Engineer: The target is the CATRA-Associated Small Protein domain-containing protein from Saccharothrix sp. NRRL B-16348.

Target sequence: MVTADRIDAELIEDARAVLDDIVSWKLVPPRWDVVAAFLRNLLAALDTDDAEGFRDAVLELELTGPARYTRVGHAEATVTSARDDVLELVGAVVDGLDVDRSLSEDTAEGHD

Starting minibinder sequence: MSEEEIKIEKFRRKLKRIKERLDDIYEEVKEEKDEMDEEEIDEILDDLLAKAMSLRFIRKEIKNFNSEELKELIKEAKEKMKEILKLLREQ

Predicted complex (target, then binder):
């Protein structure tokens, strides 16, 4: 297929980058609900090897974050750091990414 | 025109409008981002997010229509969104 339908290493790196960023975001609570929904989409795409869905979820997460990864403008009680349920979802995706990488190394057979 | 062909034409027009709007946003950001405050940037990000969600919806609606043209339009729109995001975060 000319358009790759695989979750390749570059896409995985993009996902890891945004997942790492999420832990430092400050967002209003309704926006954390949006992040959680996109993380569930990301996890589902990983589980079903759905590269298009994975790519969508990474982009959506990237767009949900703050404009700059700084702590200006919104500090007060209107923003919070990630809730526990969001952090659990981040961990689940990270764990899933690590398992897939381990399995891929086994099939690579680069050893002699 | 079949019902499928009517949907394809409807989505083609919507995707082209999205792309045109994204091109406009890109030029605005390129020209004015140093003058934008944080609230203006957040409004742009919210607009991009709404458009990204629309693109996901359209992708799912057309997945069985076997339309490579619409898939390419979606891809182009997403690429433009990434370009805009890069500009906004160069600071």
């Amino acid at each position: 297929m000319v358009t790759a339908d695989r979750i390749d290493a570059e896409l995985i790196e993009d996902a890891r980058a945004v997942l790492d960023d999420i832990v430092s975001w400050k967002l209003v609570p309704p926006r954390w609900d949006v992040v959680a929904a996109f993380l569930r989409n990301l996890l589902a795409a990983l589980d079903t090897d759905d590269a298009e869905g994975f790519r969508d979820a990474v982009l959506e997460l990237e767009l949900t974050g703050p404009a700059r990864y700084t702590r200006v403008g919104h500090a007060e009680a209107t923003v919070t750091s990630a809730r526990d349920d969001v952090l659990e979802l981040v961990g689940a995706v990270v764990d899933g990414l690590d398992v897939d990488r381990s399995l891929s190394e086994d099939t690579a057979e680069g050893h002699d | 025109m079949s019902e499928e062909e009517i949907k394809i034409e409807k989505f083609r027009r919507k995707l082209k409008r999205i792309k045109e709007r994204l091109d406009d946003i890109y030029e605005e950001v390129k020209e004015e981002k140093d003058e934008m405050d944080e609230e203006e940037i957040d409004e742009i990000l919210d607009d991009l997010l709404a458009k990204a969600m629309s693109l996901r919806f359209i992708r799912k609606e057309i997945k069985n229509f076997n339309s490579e043209e619409l898939k390419e339009l979606i891809k182009e729109a997403k690429e433009k969104m990434k370009e805009i995001l890069k500009l906004l975060r160069e600071q």

Analyst: All structures and binding outcomes here are computed predictions, and none has been measured experimentally.

Engineer: Were the binder to carry E38→I, K51→Y and K78→R, how would it fare against the target?

Analyst: It is predicted to be on par with the starting design, which remains the parent sequence, the best so far. Binder R78 keeps lysine's salt bridge to target D56 and adds one to E52, but sits near the target's positive R55. Binder I38 rests against target T70, while position 51 makes no lasting contact either way.

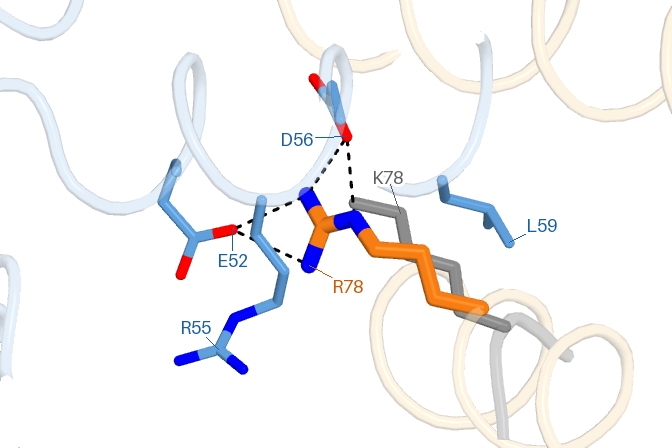
Binder K78→R beside target E52, R55, D56 and L59, with the old side chain gray, the new one orange and target residues blue. Throughout, dashed lines are the polar contacts of just the one model drawn; only those that persist from model to model count as bonds in the text.

Engineer: Do L49→R, M53→N and K82→S give better predicted affinity than the parent sequence has?

Analyst: No, far poorer predicted affinity, with no reliable bound arrangement. In the parent sequence, L49 nestles against target F38, E60 and L63, binder M53 also meets F38, and binder K82 pairs with target D14. Putting charged and polar groups on that largely hydrophobic patch is a plausible cause, though the substitutions cannot be separated.

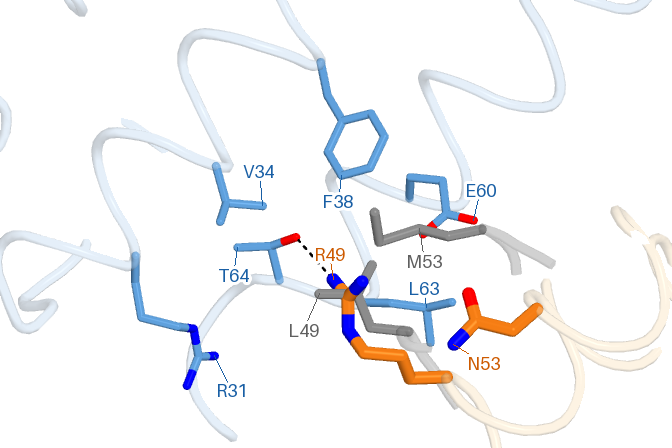
Binder L49→R and M53→N with target F38, E60 and L63.

Engineer: Would the D42→E, R56→T, K82→L mutant be expected to bind better or worse?

Analyst: Worse, by prediction. Binder position 42 loses its hydrogen bond to target H74, T56 offers target E60 a hydrogen bond in place of a salt bridge, and L82 cannot pair with target D14. Removing positive charges opposite an acidic surface probably contributes.

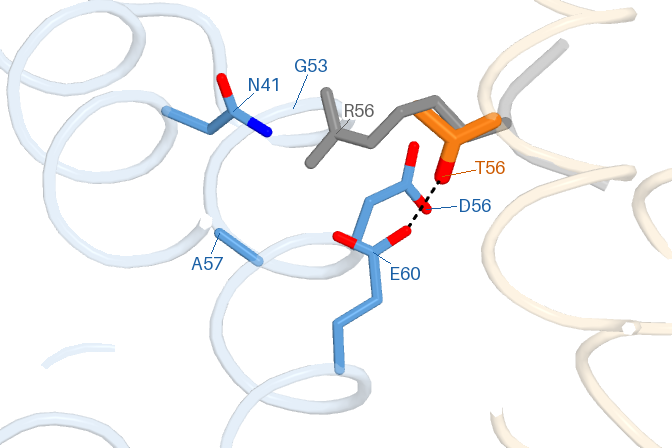
Binder R56→T with target N41, D56 and E60.

Engineer: Is modelled binding preserved with L48→I, R56→N and M81→W?

Analyst: No, it is predicted to fall sharply. Binder I48 still meets target L63, but N56 gives up the salt bridge to target E60 and lies by F38 and N41. Binder W81 presses on target L59 and E60, where methionine only grazed the surface. The binder shifts, separating its R59 from target D56. The added bulk and the lost charge may both unseat it.

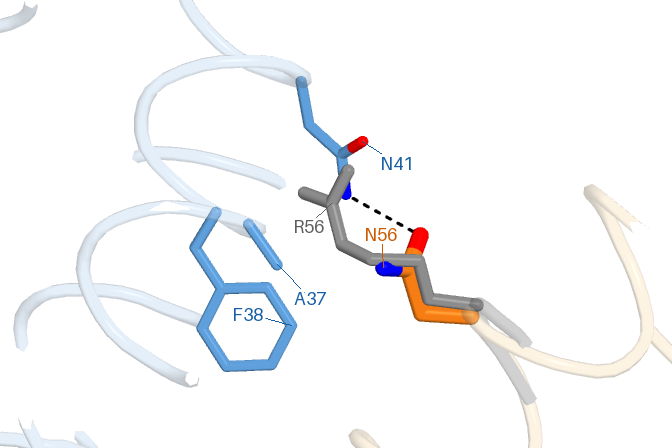
Binder R56→N with target A37, F38 and N41, the parent overlaid on the mutant's pose.

Engineer: How would a binder carrying E38→Y, D46→Y and K78→Y fare?

Analyst: Likely worse than the parent sequence, the predictions say. Binder D46 forms a salt bridge with target R31, whereas Y46 finds no stable partner. Binder Y78 still lies against target L59, but only hydrogen-bonds to D56, and binder Y38 just grazes target R68. Neutral tyrosines seem a poor exchange for those charge pairs.

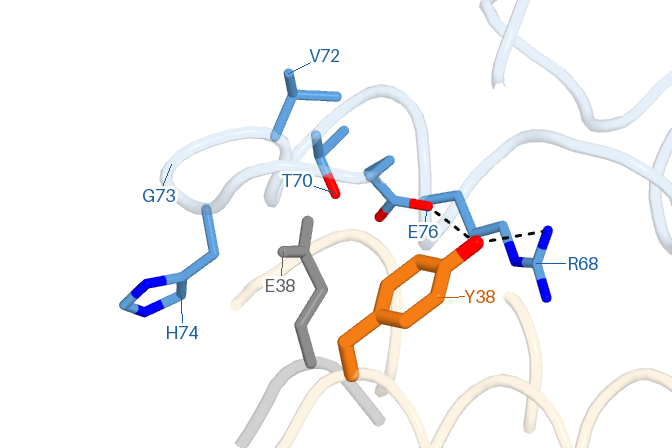
Binder E38→Y with target R68, T70, V72 and H74.

Engineer: Do L48→F, M53→R and R89→K improve the computed affinity?

Analyst: No, computed affinity is much poorer, and the complex is too uncertain to show new contacts. In the parent sequence, L48 sits on target L63, M53 on target F38, and R89 hydrogen-bonds to the backbone of target E62 and P66. A ring may crowd the first site, a charge may suit the second poorly, and lysine has fewer hydrogen-bond donors than arginine.

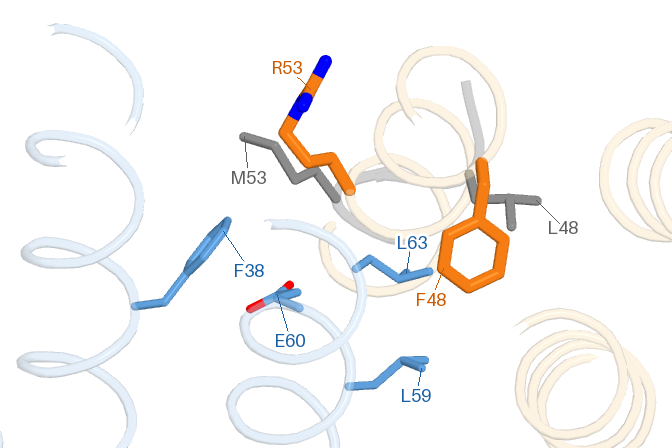
Binder M53→R and L48→F, overlaid on the parent's pose, with target F38, L59, E60 and L63.

Engineer: Would the I41→K, M53→Q, R59→N mutant bind better or worse in the model?

Analyst: It is predicted to bind worse. Binder K41 keeps the contact with target A67 but brings a positive charge near R68. Binder Q53 only brushes target F38, where methionine made firm contact, and binder N59 trades salt bridges with target E52 and D56 for a hydrogen bond to E52. A new contact between binder E38 and target H74 apparently cannot compensate.

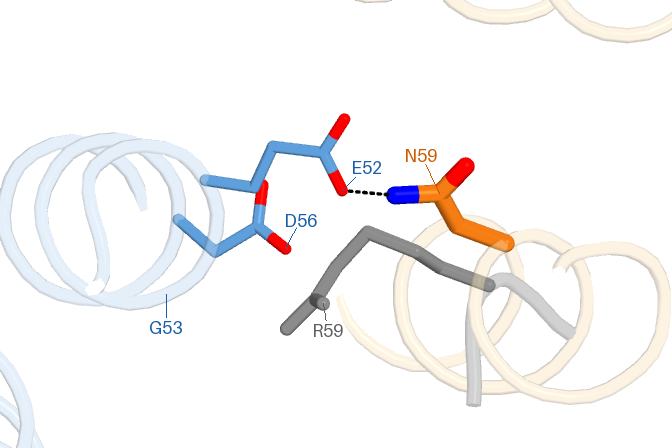
Binder R59→N with target E52, G53 and D56.

Engineer: Is predicted binding preserved with E9→K, E72→K and K78→R?

Analyst: Preserved and improved, by prediction, so this mutant becomes the parent sequence. Binder R78 again bridges to both target E52 and D56, where lysine reached only D56. Binder positions 9 and 72 have no lasting contact before or after, but reversing their charges may favor this acidic target. K78→R brought no overall gain in different company, so it cannot take the credit alone.

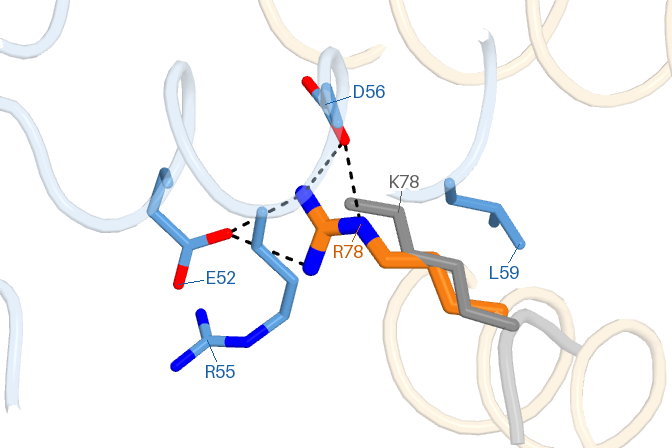
Binder K78→R with target E52, R55, D56 and L59.

Engineer: Were this parent sequence to carry E38→R, L45→F and L48→Y, how would it fare?

Analyst: Far worse is the prediction, with no dependable placement on the target. Binder E38 now lies against target R68, so arginine there would face a like charge. Binder L45 skims target L63 and the G65 to A67 loop, and binder L48 rests on L63. Two aromatic rings may be too bulky for that space.

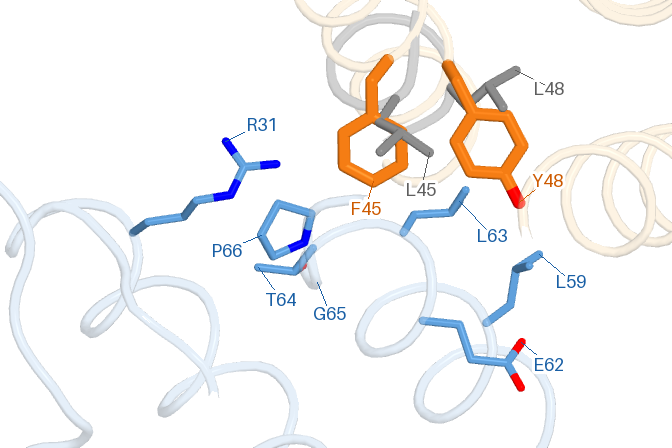
Binder L45→F and L48→Y, overlaid on the parent's pose, with target E62, L63, G65 and P66.

Engineer: Do E38→A, A52→I and R89→I give better expected affinity?

Analyst: No, expected affinity is far poorer. Binder I52 fills in against target D56, E60 and L63, and binder I89 reaches target P66. However, A38 loses target R68, and binder L49 parts from target E60. Alanine at 52 hardly reaches the target, so a branched side chain there may act as a wedge. Added contacts need not mean a better fit.

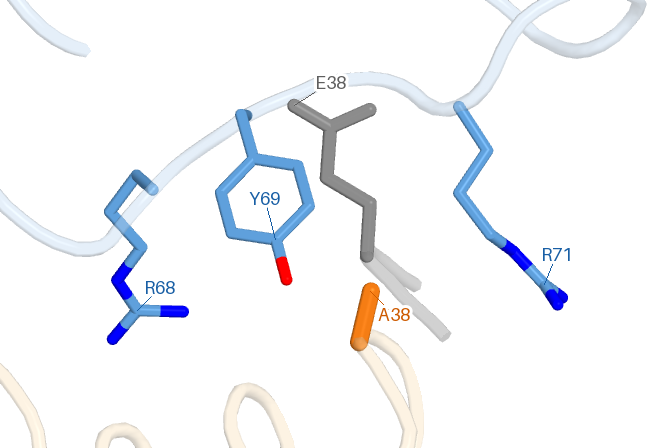
Binder E38→A with target R68, Y69 and R71.

Engineer: Would the L45→M, R78→S, R89→K mutant be predicted to bind better or worse?

Analyst: Worse than the parent sequence, in the model. Binder M45 settles onto target L63, and K89, like the arginine before it, only grazes target E62. Binder S78 loses the salt bridges to target E52 and D56 and most of the contact with L59. That probably matters, even though binder R59 picks up a bridge to E52.

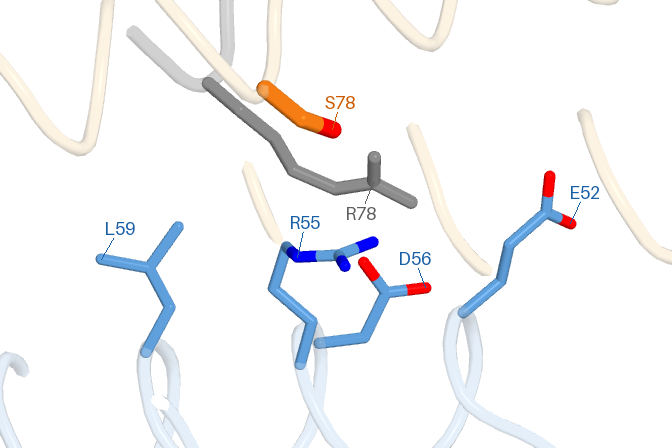
Binder R78→S with target E52, R55, D56 and L59.

Engineer: Does modelled binding hold up with E38→G, R59→E and R89→K?

Analyst: No, modelled binding is greatly reduced. Binder R59 pairs with target D56, whereas E59 has no steady partner, and binder R78 also loses its bridge to target E52. Binder G38 keeps only a trace of contact with target R68, and K89 changes little. Lost charge pairs could contribute, as could glycine's tendency to loosen a helix.

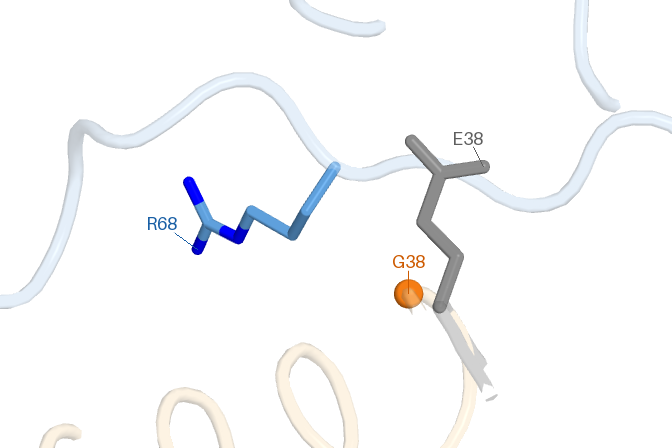
Binder E38→G with target R68.

Engineer: How would the binder fare with I41→L, R56→K and R59→E?

Analyst: It is predicted to be level with the parent sequence, which stays unchanged. Binder K56 retains the salt bridge to target E60. Binder E59 sits near the like charges of target E52 and D56, but this time pairs with target R55. Binder L41 lies more closely on target A67 and R68, and the binder's backbone gains hydrogen bonds to R68. These gains may balance the loss of arginine at 59.

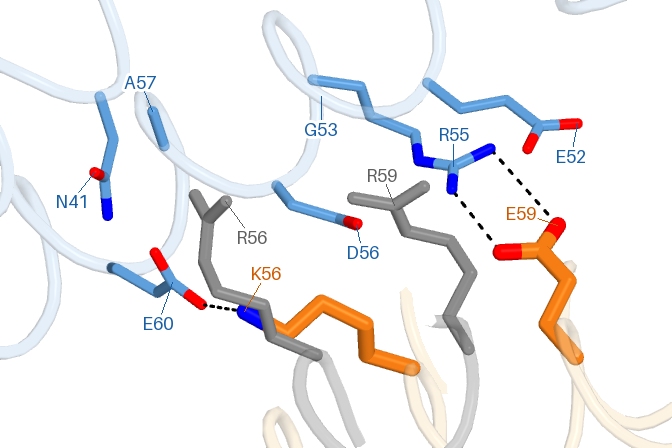
Binder R56→K and R59→E with target E52, R55, D56 and E60.

Engineer: Do E38→G, L49→K and M53→T raise the predicted affinity?

Analyst: No, predicted affinity is much poorer, and no trustworthy complex emerges. Binder L49 normally covers target F38, E60 and L63. As with arginine earlier, a charge there probably disrupts hydrophobic packing, although both mutants also replace binder M53, and this one removes the side chain that meets target R68.

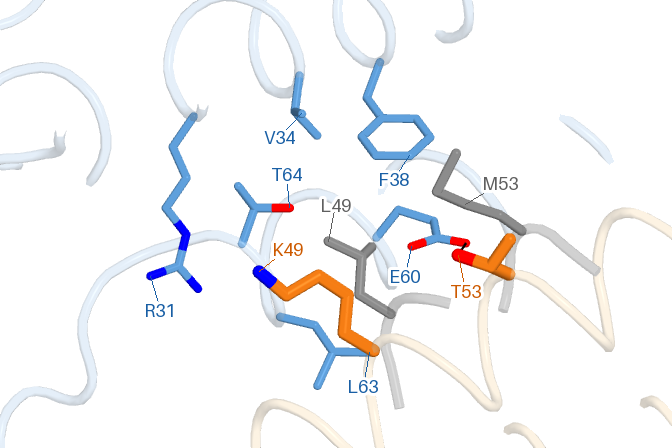
Binder L49→K and M53→T with target F38, E60 and L63.

Engineer: Would the D42→Q, L85→K, R89→Y mutant be expected to bind better or worse?

Analyst: Much worse, by prediction. Binder K85 occupies leucine's place on target E62 and L63, Y89 leans on target R68, and Q42 makes only glancing contact. Binder K82 loses its salt bridge to target E62, while new contacts form with target Y69. Holding a charged lysine against target L63 may be costly, but the contacts do not fully explain so large a drop.

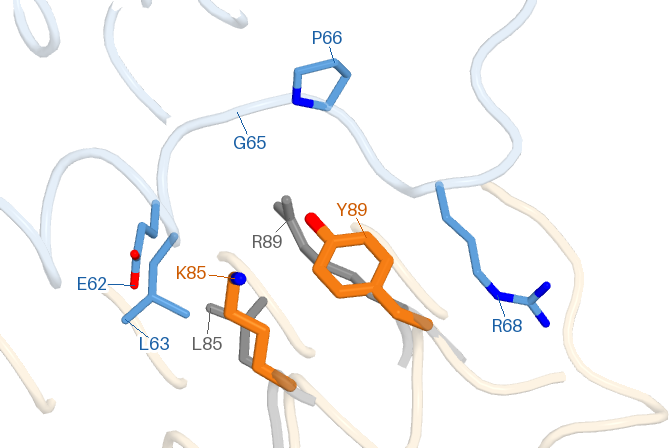
Binder R89→Y and L85→K with target E62, L63, P66 and R68.

Engineer: Is computed binding preserved with E38→S, L48→Y and R56→S?

Analyst: No, computed binding falls steeply, and the binder's position becomes uncertain. Serine at 56 cannot replace arginine's salt bridge to target E60, and serine at 38 may be too short to reach target R68. Every mutant with an aromatic ring at binder position 48 fares this way, suggesting limited room beside target L63, though none isolates that substitution.

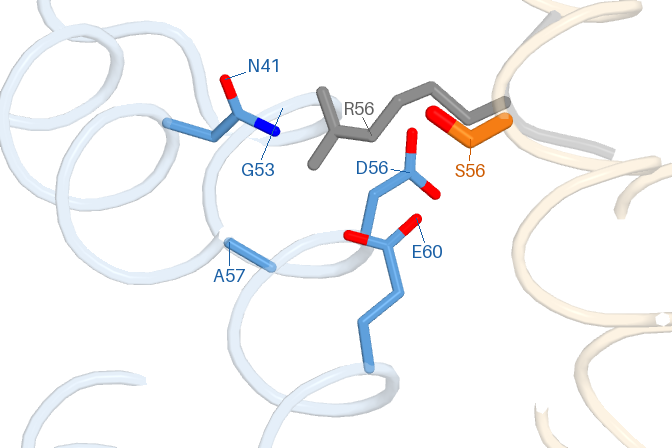
Binder R56→S, overlaid on the parent's pose, with target N41, D56 and E60.

Engineer: Were the binder to carry A52→S, R78→A and K82→L, how would it fare?

Analyst: Likely far worse, according to the model. Binder S52 remains at the edge of contact, but A78 and L82 surrender salt bridges to target E52, D56 and E62, and both lie against target R55. The binder shifts, and although its K75 finds target D5, its L49 leaves target E60 and its M53 leaves target F38. The two positive side chains may help keep the hydrophobic patch aligned.

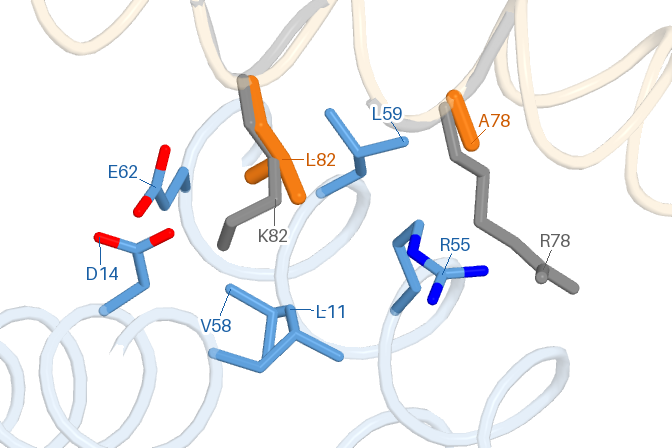
Binder K82→L and R78→A with target D14, R55, L59 and E62, the parent overlaid on the mutant's pose.

Engineer: Do D42→R, L48→I and K82→I give better modelled affinity?

Analyst: No, far poorer modelled affinity, without a credible bound structure. Binder I82 cannot keep lysine's salt bridge to target E62, and I48 changes the shape offered to target L63. Binder D42 skims target P66 and A67, in a loop that also carries R68 and R71, so arginine there might be repelled.

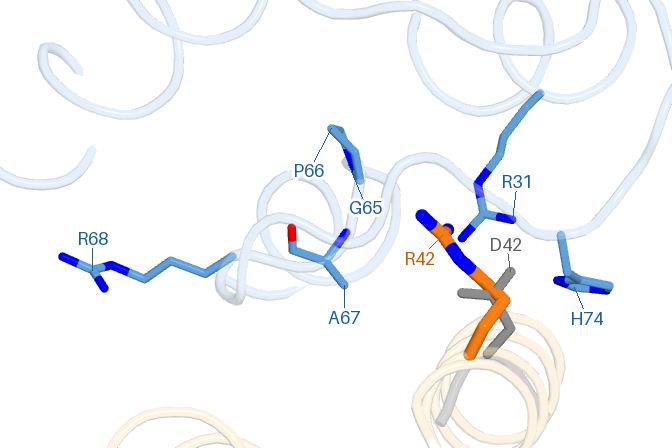
Binder D42→R with target R31, P66, A67 and R68.

Engineer: Would the I6→A, L55→V, L85→M mutant be predicted to bind better or worse?

Analyst: Better, by prediction, and it becomes the parent sequence. Binder M85 lies on target E62 and L63 as leucine did, and binder positions 6 and 55 have no lasting contact either way. Elsewhere, the backbone of binder D42 gains a hydrogen bond to target R71, and binder M53 and R56 close in on target E60. A flexible methionine or subtle repacking within the binder may improve the fit, but no single substitution can be credited.

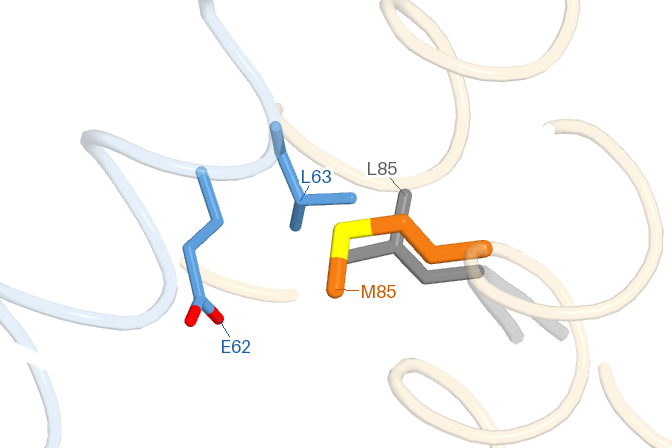
Binder L85→M with target E62 and L63.

Engineer: Which design is best overall?

Analyst: That one, carrying I6→A, E9→K, L55→V, E72→K, K78→R and L85→M. It is predicted to bind far better than the starting design, with a confidently modelled interface.

Final sequence: MSEEEAKIKKFRRKLKRIKERLDDIYEEVKEEKDEMDEEEIDEILDDLLAKAMSVRFIRKEIKNFNSEELKKLIKEAREKMKEIMKLLREQ

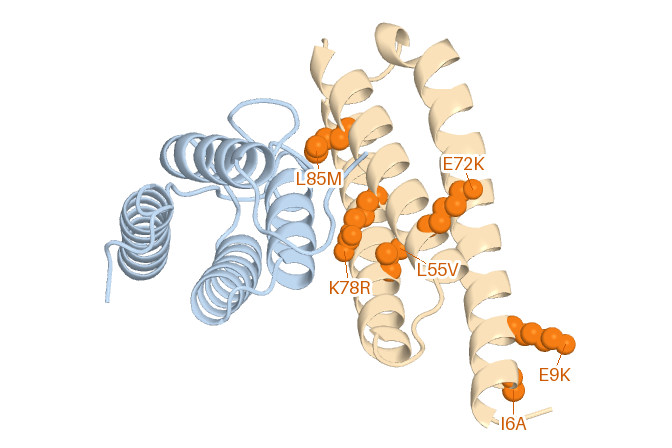
The whole final complex, with the target pale blue, the binder pale orange and side chains that differ from the start as orange spheres.

Engineer: What does this target want from a binder?

Analyst: The predictions favor a hydrophobic center on the binder's second and third helices. Leucines at 48 and 49, a small alanine at 52 and methionines at 53, 81 and 85 cover the surface around target F38, L59 and L63.

Around it, they favor long positive side chains: binder R56 against target E60, R59 against D56, R78 against E52 and D56, and K82 against D14 and E62. Lysine at 56 and glutamate at 59 are tolerated in one combination. Binder R89 hydrogen-bonds to the target's backbone where its helix ends. Toward the target's loop the charge preference reverses, with binder E38, D42 and D46 pairing with target R68, R71 and R31, while binder I41 and L45 cover target A67.

The predictions disfavor mutants with charged or polar residues at binder positions 49 and 53, lysine at 85, aromatic rings at 48, extra bulk at 52 or 81, or neutral residues at 56, 78 and 82. Because the substitutions always come in groups, each of these preferences is an inference.